# Interface mutations in a nanobody against a RelE/ParE family toxin

Target sequence: MGYKVESTRLAGQDLDEILNYMVKELGSPSAAVDFVDEVDSCYARLAEMPEMYEPCRDIRLKALGYRRAVIKNYVMIYKVVQSISTVFILRFFYGGRDYEKLL

Starting nanobody (VHH): DVQLVESGGGLVQAGGSLRLSCAASGFRLYLYNMYWGRQAPGKGREWVSGIRGGFGSTAYASSVKGRFTISRDNAKNTLYLQMNNLKPEDTALYYCARPLGSRSDSELAYWGQGTQVTVSS

This is the structural model for those sequences.
């Protein structure tokens, strides 16, 4: 009795950029591997407990049902759609960024 | 751009073997969950085998377990499916995919055009 975890193409592109940054700019394939493992673990937790992480604090995003999870130095924005038992991964942002304006 | 190109299909007699390749570009294959799927004529898509990003744990559909082996070559950025002891029911278009979520067969994936495998009796 678990939720599906689906990623949007935009979230996939965000993840691509983060992983490429870790490998190319940081020169750390091990950091990239660790991050992938953390994201995968986060997806597994969301499949079992979709409302585990807090709603976004911004009033507009909260009203849209957006939630946030912190993974290392990044924030993953997601939404739960109960009617189809699905979590949609919407975006990944660097945690120091004012990402609420980008949504 | 993310691109996946499958090759290595063909016509083979039952009991035979084939190795499929999936050349990936636009991303580092070893960092992503990847899978092989197949689609027989007039049937829906079937998940065949997957390999997890990073550590590379593998999983197989019960219909192919013990006969098929998924692997990857990180230097060539290529995913493989070794298919042994092929049966007529393995006849299908085989495709590789990078899912955009859980490893289930979601419509939300990058995938290639596929390579045809035909197993004659």
């Amino acid at each position: 009795m678990g939720y599906k975890v689906e990623s949007t193409r935009l979230a996939g592109q965000d993840l691509d950029e983060i992983l490429n940054y870790m490998v190319k700019e940081l020169g750390s394939p091990s950091a990239a591997v660790d991050f992938v493992d953390e994201v995968d673990s986060c997806y597994a937790r969301l499949a079992e407990m979709p409302e585990m992480y807090e709603p976004c604090r911004d009033i507009r995003l909260k009203a849209l049902g957006y939630r946030r999870a912190v993974i290392k130095n990044y924030v993953m924005i997601y939404k739960v759609v109960q009617s189809i038992s699905t979590v949609f991964i919407l975006r990944f942002f660097y945690g120091g960024r004012d990402y609420e304006k980008l949504l | 751009d993310v691109q996946l190109v499958e090759s290595g299909g063909g016509l083979v007699q039952a009991g035979g073997s084939l190795r499929l390749s999936c050349a990936a570009s636009g991303f580092r294959l070893y960092l992503y969950n990847m899978y092989w799927g197949r689609q027989a004529p007039g049937k829906g898509r079937e998940w065949v085998s997957g390999i997890r990003g990073g550590f590379g744990s593998t999983a197989y559909a019960s219909s192919v377990k013990g006969r098929f082996t998924i692997s990857r070559d990180n230097a060539k950025n290529t995913l493989y499916l070794q298919m042994n002891n092929l049966k007529p029911e393995d006849t299908a278009l085989y495709y590789c995919a990078r899912p955009l979520g859980s490893r289930s067969d979601s419509e939300l994936a990058y995938w290639g055009q596929g390579t045809q495998v035909t197993v004659s009796s």

The target was a RelE/ParE family toxin from a type II toxin-antitoxin system of Bacillota. The site was mostly helical, combining nonpolar target residues (L15, L19, V23, P29, A32, V33, V36) with polar and charged ones (R9, D16, N20, D37, D40), and extended to a strand at E6 and S7.

All structures and binding changes were predicted computationally, and none was measured. Each mutant was built on and compared with the reference, the best design up to that point. Numbering is sequential along each chain rather than by an antibody scheme, and residues belong to the nanobody unless assigned to the target.

## Y32F/G101Y

Y32 in CDR1 hydrogen-bonded to target D16 and packed against target D16 and L19, while G101 in CDR3 grazed target V5, E6, S7 and Y43. Y32F/G101Y ranked worse than the starting design and could not be placed reliably. Either the lost hydroxyl or the added bulk beside the target strand may have been responsible.

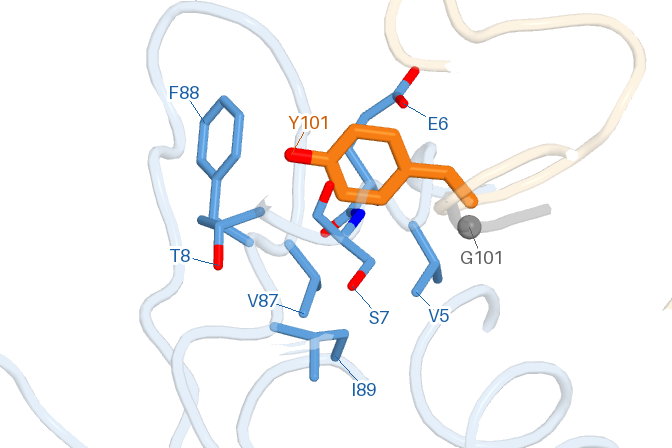
G101Y overlaid on the reference pose near target V5 to T8, with old side chains gray, new ones orange and target residues blue. The close-ups each come from a single predicted structure, whose polar contacts are dashed; the text goes by what most predictions agree on, which may be fewer bonds.

## G54A

G54 in CDR2 made only marginal contact with target V33. Predicted affinity fell with G54A, and the binding geometry became uncertain. The loop may need glycine's backbone freedom, but the contacts did not establish a cause.

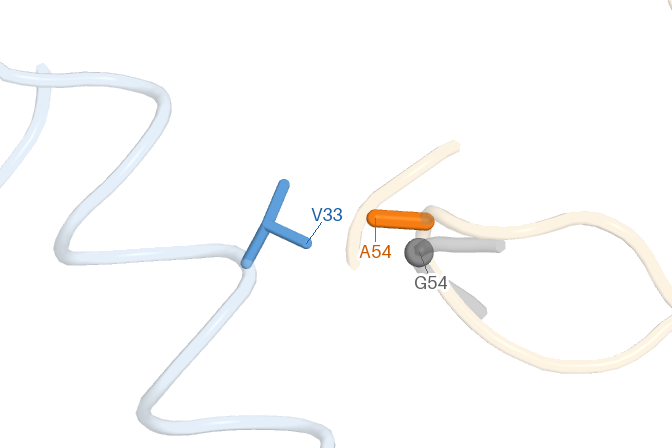
G54A overlaid on the reference pose beside target V33.

## L100A

L100 in CDR3 lay against target S7 and R9 and shared a backbone hydrogen bond with that serine. L100A underperformed in silico and gave no dependable pose. Alanine retains the backbone groups, so lost side-chain packing was the likelier cause.

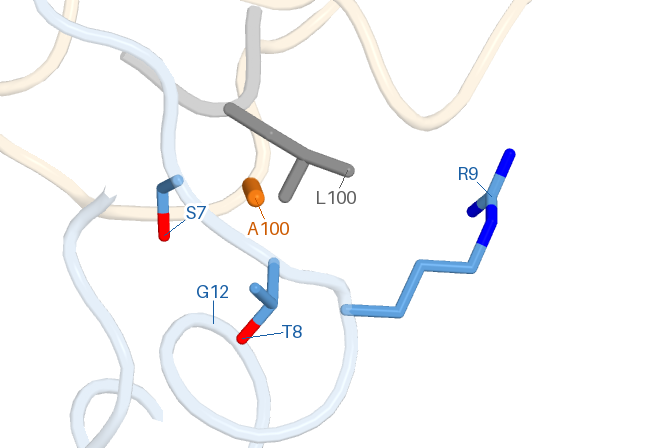
L100A overlaid on the reference pose near target S7, T8, R9 and G12.

## G101S/L108R

Within CDR3, G101 skimmed the target strand and L108 rested on target E6. G101S/L108R was predicted to destabilize the complex. Arginine could in principle pair with that glutamate, but no trustworthy structure emerged, and the two effects could not be separated.

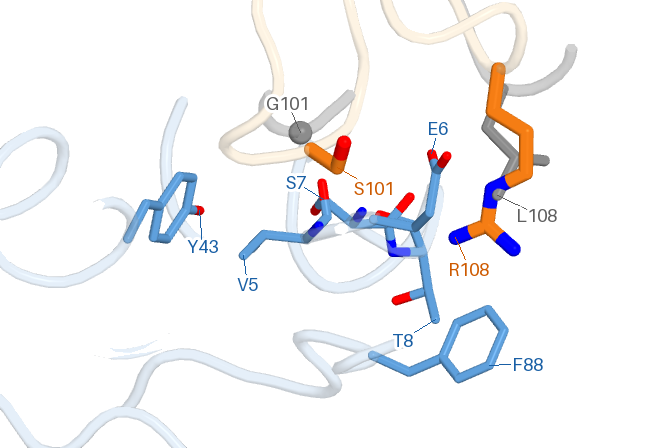
G101S/L108R overlaid on the reference pose near target V5, E6, S7 and Y43.

## R28Y

R28 in CDR1 hydrogen-bonded to target N20 and touched target V23. Predicted affinity rose with R28Y, which became the reference. Y28 packed against both residues without the hydrogen bond, suggesting that a ring suited this helical surface better than a flexible cation. Elsewhere, E107 gained a backbone hydrogen bond to target E6, while the bonds from L100 to target S7 and from S106 to target E6 disappeared.

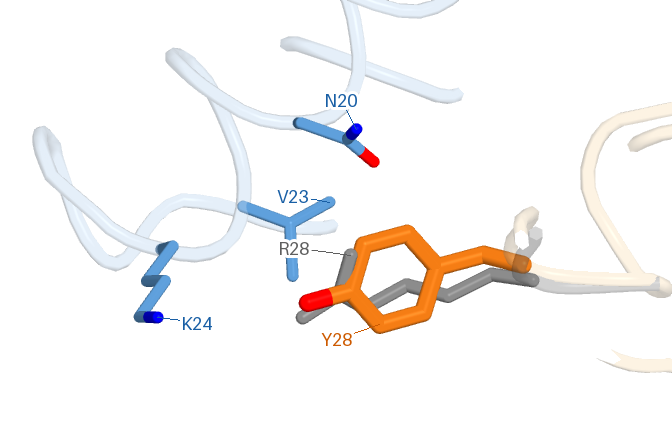
R28Y beside target N20, V23 and K24.

## L31K/R52E

L31 in CDR1 sat on target L19, A32 and V33, and R52 in CDR2 formed a salt bridge with target D40. L31K/R52E ranked far worse, with no well-defined pose. Placing a charge on a nonpolar patch and facing one acid with another were both plausible penalties.

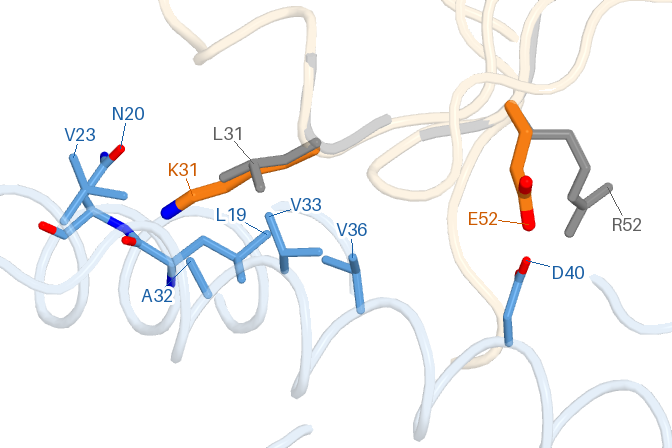
L31K/R52E overlaid on the reference pose near target L19, A32, V33 and D40.

## L31Q

L31Q changed only the leucine contacting target L19, A32 and V33. Predicted affinity was far lower, and placement was again unreliable. Even an uncharged polar group appeared to be a poor match for this hydrophobic patch.

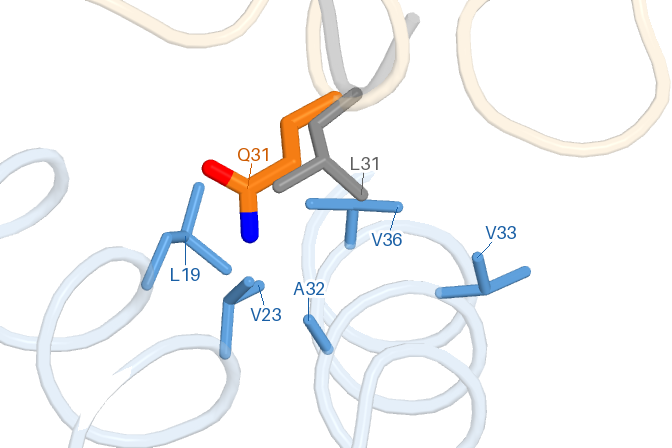
L31Q overlaid on the reference pose near target L19, A32 and V33.

## Y30F/F55D

Y30 in CDR1 leaned on target V33, whereas F55 in CDR2 had no persistent partner. Y30F/F55D ranked far better and was carried forward. F30 contacted target P29 as well as V33, and D55 remained unengaged. The G26 backbone gained a hydrogen bond to target N20, and R103 packed against target D40, while S102 left target Y43 and E107 lost its bond to target E6. Removing the hydroxyl may have suited the nonpolar surface, although neither mutation was tested alone.

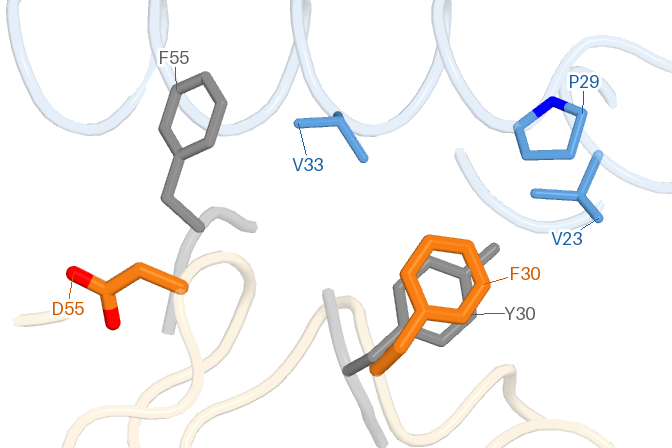
Y30F/F55D with target V23, P29 and V33.

## F27L/R103H

F27 in CDR1 brushed target N20, while R103 in CDR3 packed against target V36 and D40 and formed a salt bridge with the latter. F27L/R103H lowered predicted affinity. L27 kept the faint contact, but H103 only grazed target V5. The shorter, mostly neutral histidine may have been unable to replace arginine's reach and charge.

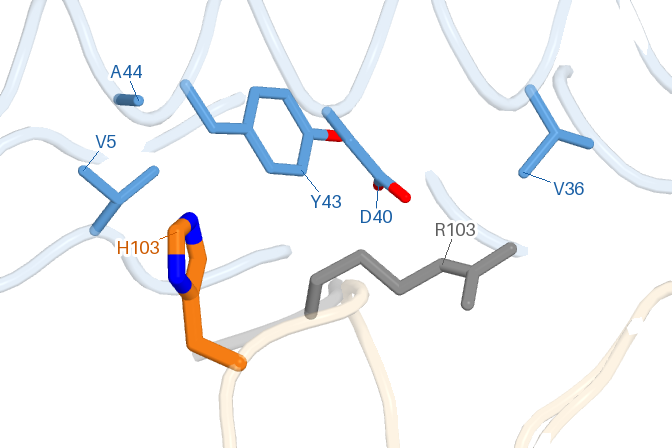
R103H with target V5, V36, D40 and Y43.

## Y32H/S104V

Y32 engaged target D16 and L19, and S104 in CDR3 lightly touched target V5. Predicted affinity fell sharply with Y32H/S104V. In a shifted pose, H32 scarcely reached target L15, D16 and L19, V104 had no stable contact, and R103 stopped packing against target D40. New contacts with target V5, R9 and V36 apparently did not compensate for these losses.

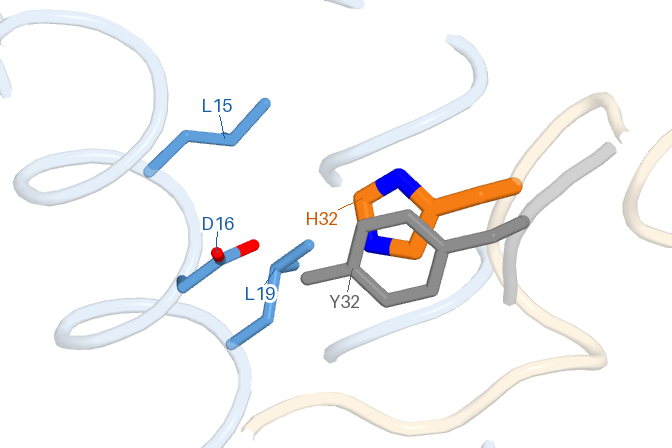
Y32H beside target L15, D16 and L19.

## L108F

L108 had no lasting target contact in this reference. L108F left predicted affinity essentially unchanged and was not kept. F108 also found no partner, consistent with a peripheral position.

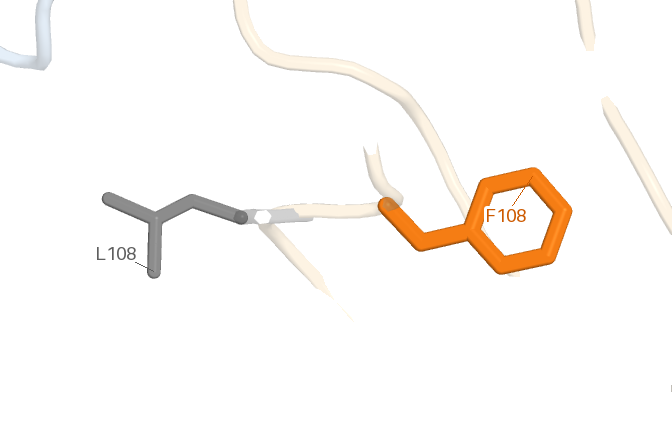
L108F with the reference overlaid on the mutant pose and no target residue close enough to draw.

## Y32L/R103F

Y32L/R103F replaced both the hydrogen-bond donor to target D16 and the salt-bridge partner of target D40. The mutant underperformed badly in silico, and its pose was unresolved. Neither nonpolar replacement could bond to a carboxylate, which probably contributed.

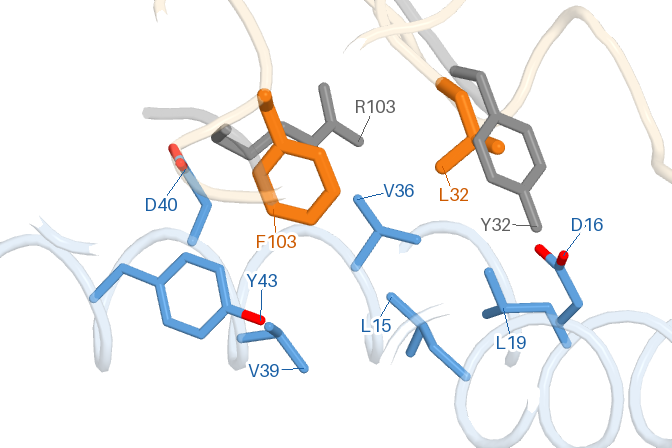
Y32L/R103F with target D16, L19, V36 and D40.

## Y32K/Y110D

Y32 bonded to target D16, while Y110 in CDR3 only skirted target R9, Q13 and D16. Y32K/Y110D ranked worse. D110 formed a salt bridge with target R9, but K32 made just glancing contacts, and R103 lost its packing against target D40. A positive charge seemed to be no substitute for tyrosine's ring and hydroxyl.

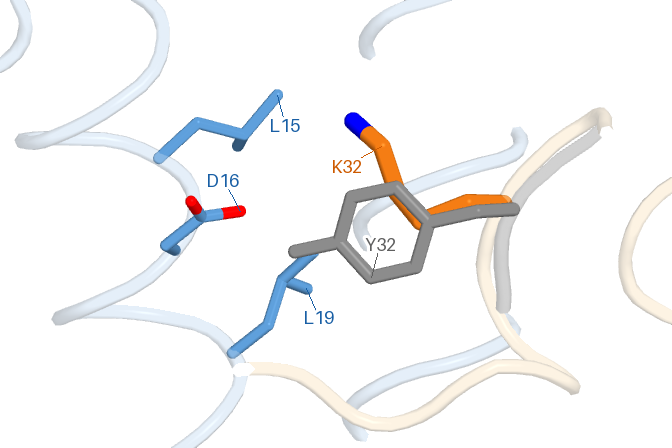
Y32K beside target L15, D16 and L19.

## Y32D/L100A

Y32 lay against target D16 and L19, and L100 now rested on target T8 and R9. Y32D/L100A was predicted to destabilize the complex strongly. The pose moved, with D32 near target D16 and A100 touching only target R9. E107 gained a salt bridge to that arginine, and G26 lost its bond to target N20. Charge repulsion probably compounded the cost seen earlier for L100A alone.

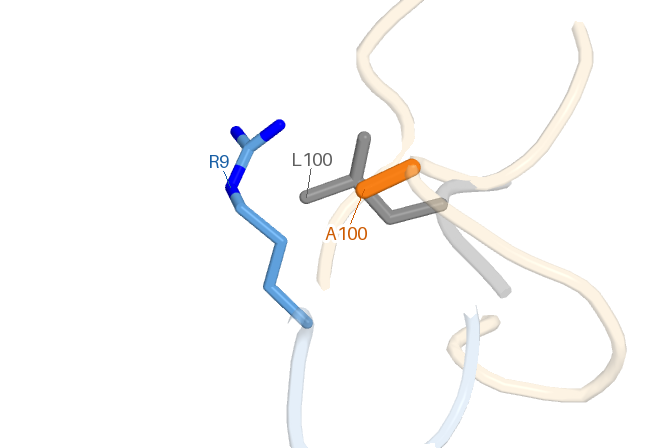
L100A beside target R9, with the reference overlaid on the mutant pose.

## G26Y/S102P

G26 in CDR1 hydrogen-bonded through its backbone to target N20, and S102 in CDR3 lacked a consistent contact. G26Y/S102P outperformed the reference in silico and replaced it. Y26 preserved the backbone bond, while P102 packed against target L15 and V36. L100 also reached target G12, and Y110 hydrogen-bonded to target R9, although packing was lost between Y32 and target L19 and between R103 and target D40. Proline may have covered hydrophobic surface while stiffening the loop, but its contribution was not isolated.

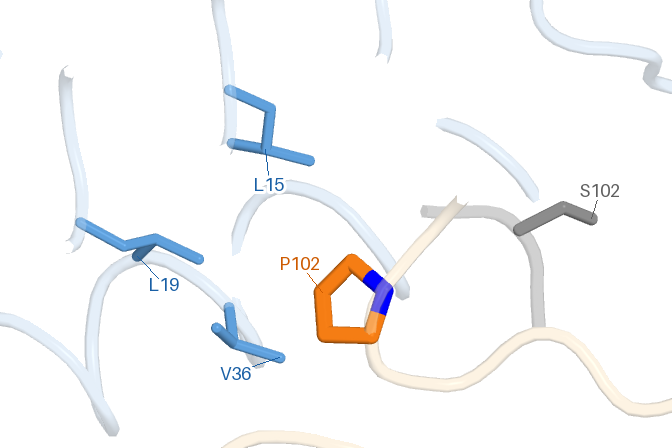
S102P near target L15, L19 and V36, with the reference overlaid on the mutant pose.

## Y28W/P102W

Y28 lay along target N20, V23 and K24, and P102 met target L15 and V36. Predicted affinity was much lower for Y28W/P102W. W28 hydrogen-bonded to target N20 and kept the other contacts, while W102 added packing against target L19 and Y43 and a hydrogen bond to target D40. However, the pose shifted, Y26 lost its bond to target N20, and L100 left target S7 and R9. The larger rings may have gained local contacts at the expense of the overall fit.

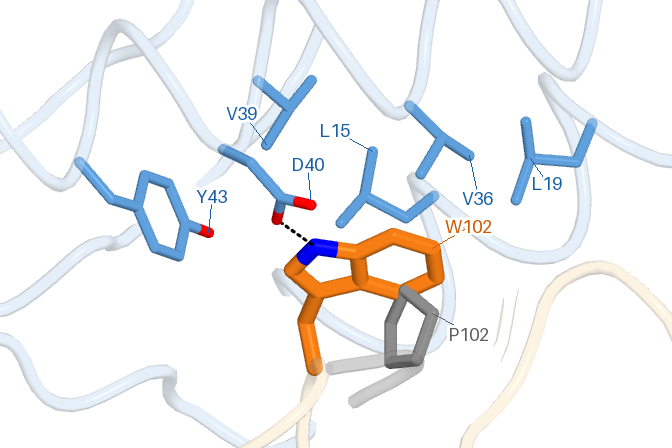
P102W near target L15, L19, V36, D40 and Y43, with the reference overlaid on the mutant pose.

## E107F

E107 in CDR3 sat near the like-charged target E6. E107F ranked about the same and was not retained. F107 made no sustained contact, and the result suggested that the neighboring charges had cost little.

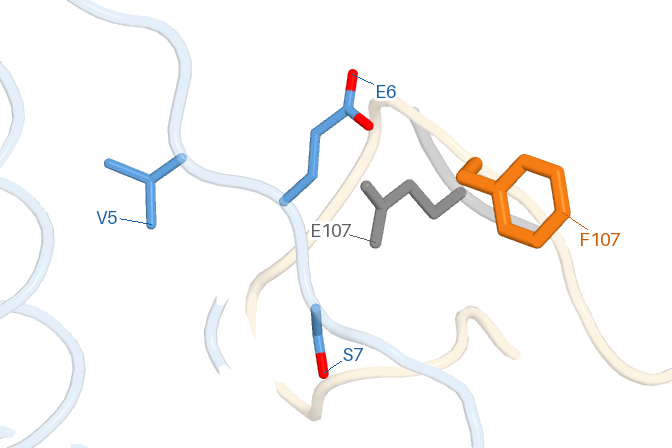
E107F near target V5, E6 and S7.

## L31H

L31 still contacted target L19, A32 and V33. With L31H, predicted affinity fell steeply and no convincing pose was found. As with glutamine and lysine, a more polar side chain probably matched this patch poorly.

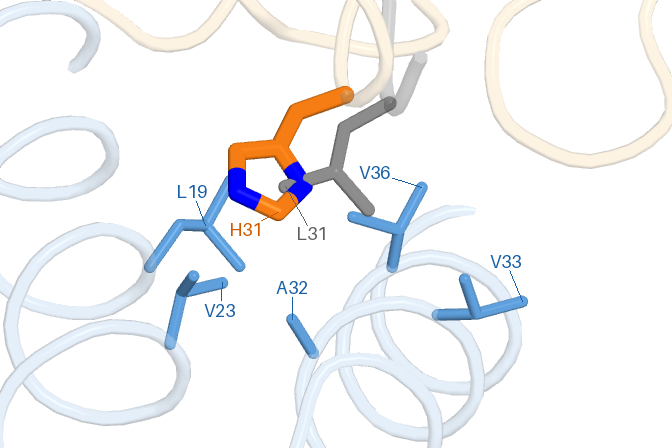
L31H with target L19, A32, V33 and V36.

## F27N/P102L

F27 lightly touched target N20, and P102 rested on target L15 and V36. F27N/P102L ranked far worse. N27 had no regular contact, whereas L102 kept proline's partners and added target V39. Y32 regained target L19 and S106 bonded to target E6, but contacts from Y26, L100 and R103 to target N20, G12 and V36, respectively, were lost. Either mutation could have altered the shape of its loop, and the contacts alone did not explain the size of the drop.

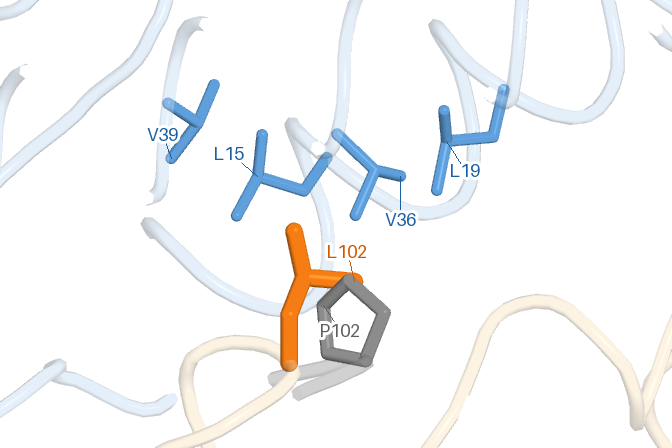
P102L with target L15, L19, V36 and V39.

## Final design and target preferences

The best design carried G26Y/R28Y/Y30F/F55D/S102P. It ranked far better than the start, and its interface was predicted with confidence.

Final sequence: DVQLVESGGGLVQAGGSLRLSCAASYFYLFLYNMYWGRQAPGKGREWVSGIRGGDGSTAYASSVKGRFTISRDNAKNTLYLQMNNLKPEDTALYYCARPLGPRSDSELAYWGQGTQVTVSS

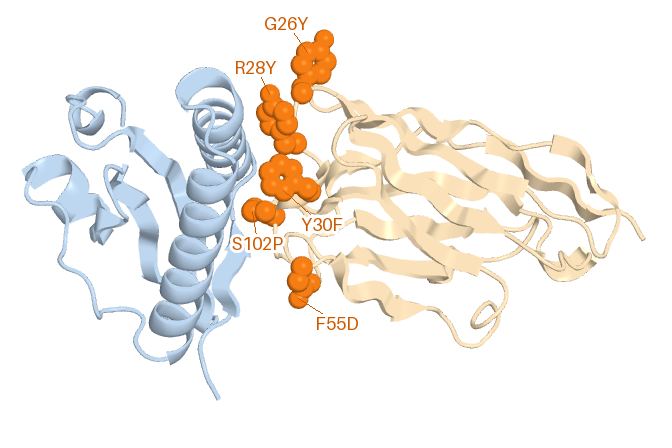
The final complex, with the target pale blue, the nanobody pale orange and side chains differing from the start as orange spheres.

The predictions favored a CDR1 that covered the target's nonpolar helical surface: tyrosine at 28 against target N20, V23 and K24, phenylalanine at 30 against target V23, P29 and V33, and leucine at 31 against target L19, A32 and V33. In CDR3, they favored leucine at 100 beside target S7, R9 and G12, and a compact proline at 102 against target L15 and V36. Polar partners completed the interface, with Y32 and R98 at target D16, R103 at target D37, Y110 at target R9, and the Y26 backbone at target N20. The preferences at 30, 32, 102 and 103 rested on paired mutations, and R98 was never varied.

The predictions argued against polar residues at 31, shortening L100, replacing G54 with alanine, and every tested pair that removed Y32 or R103 or enlarged G101 or P102. Phenylalanine at 107 or 108 offered no benefit, and extra local contacts did not help when established ones were lost elsewhere.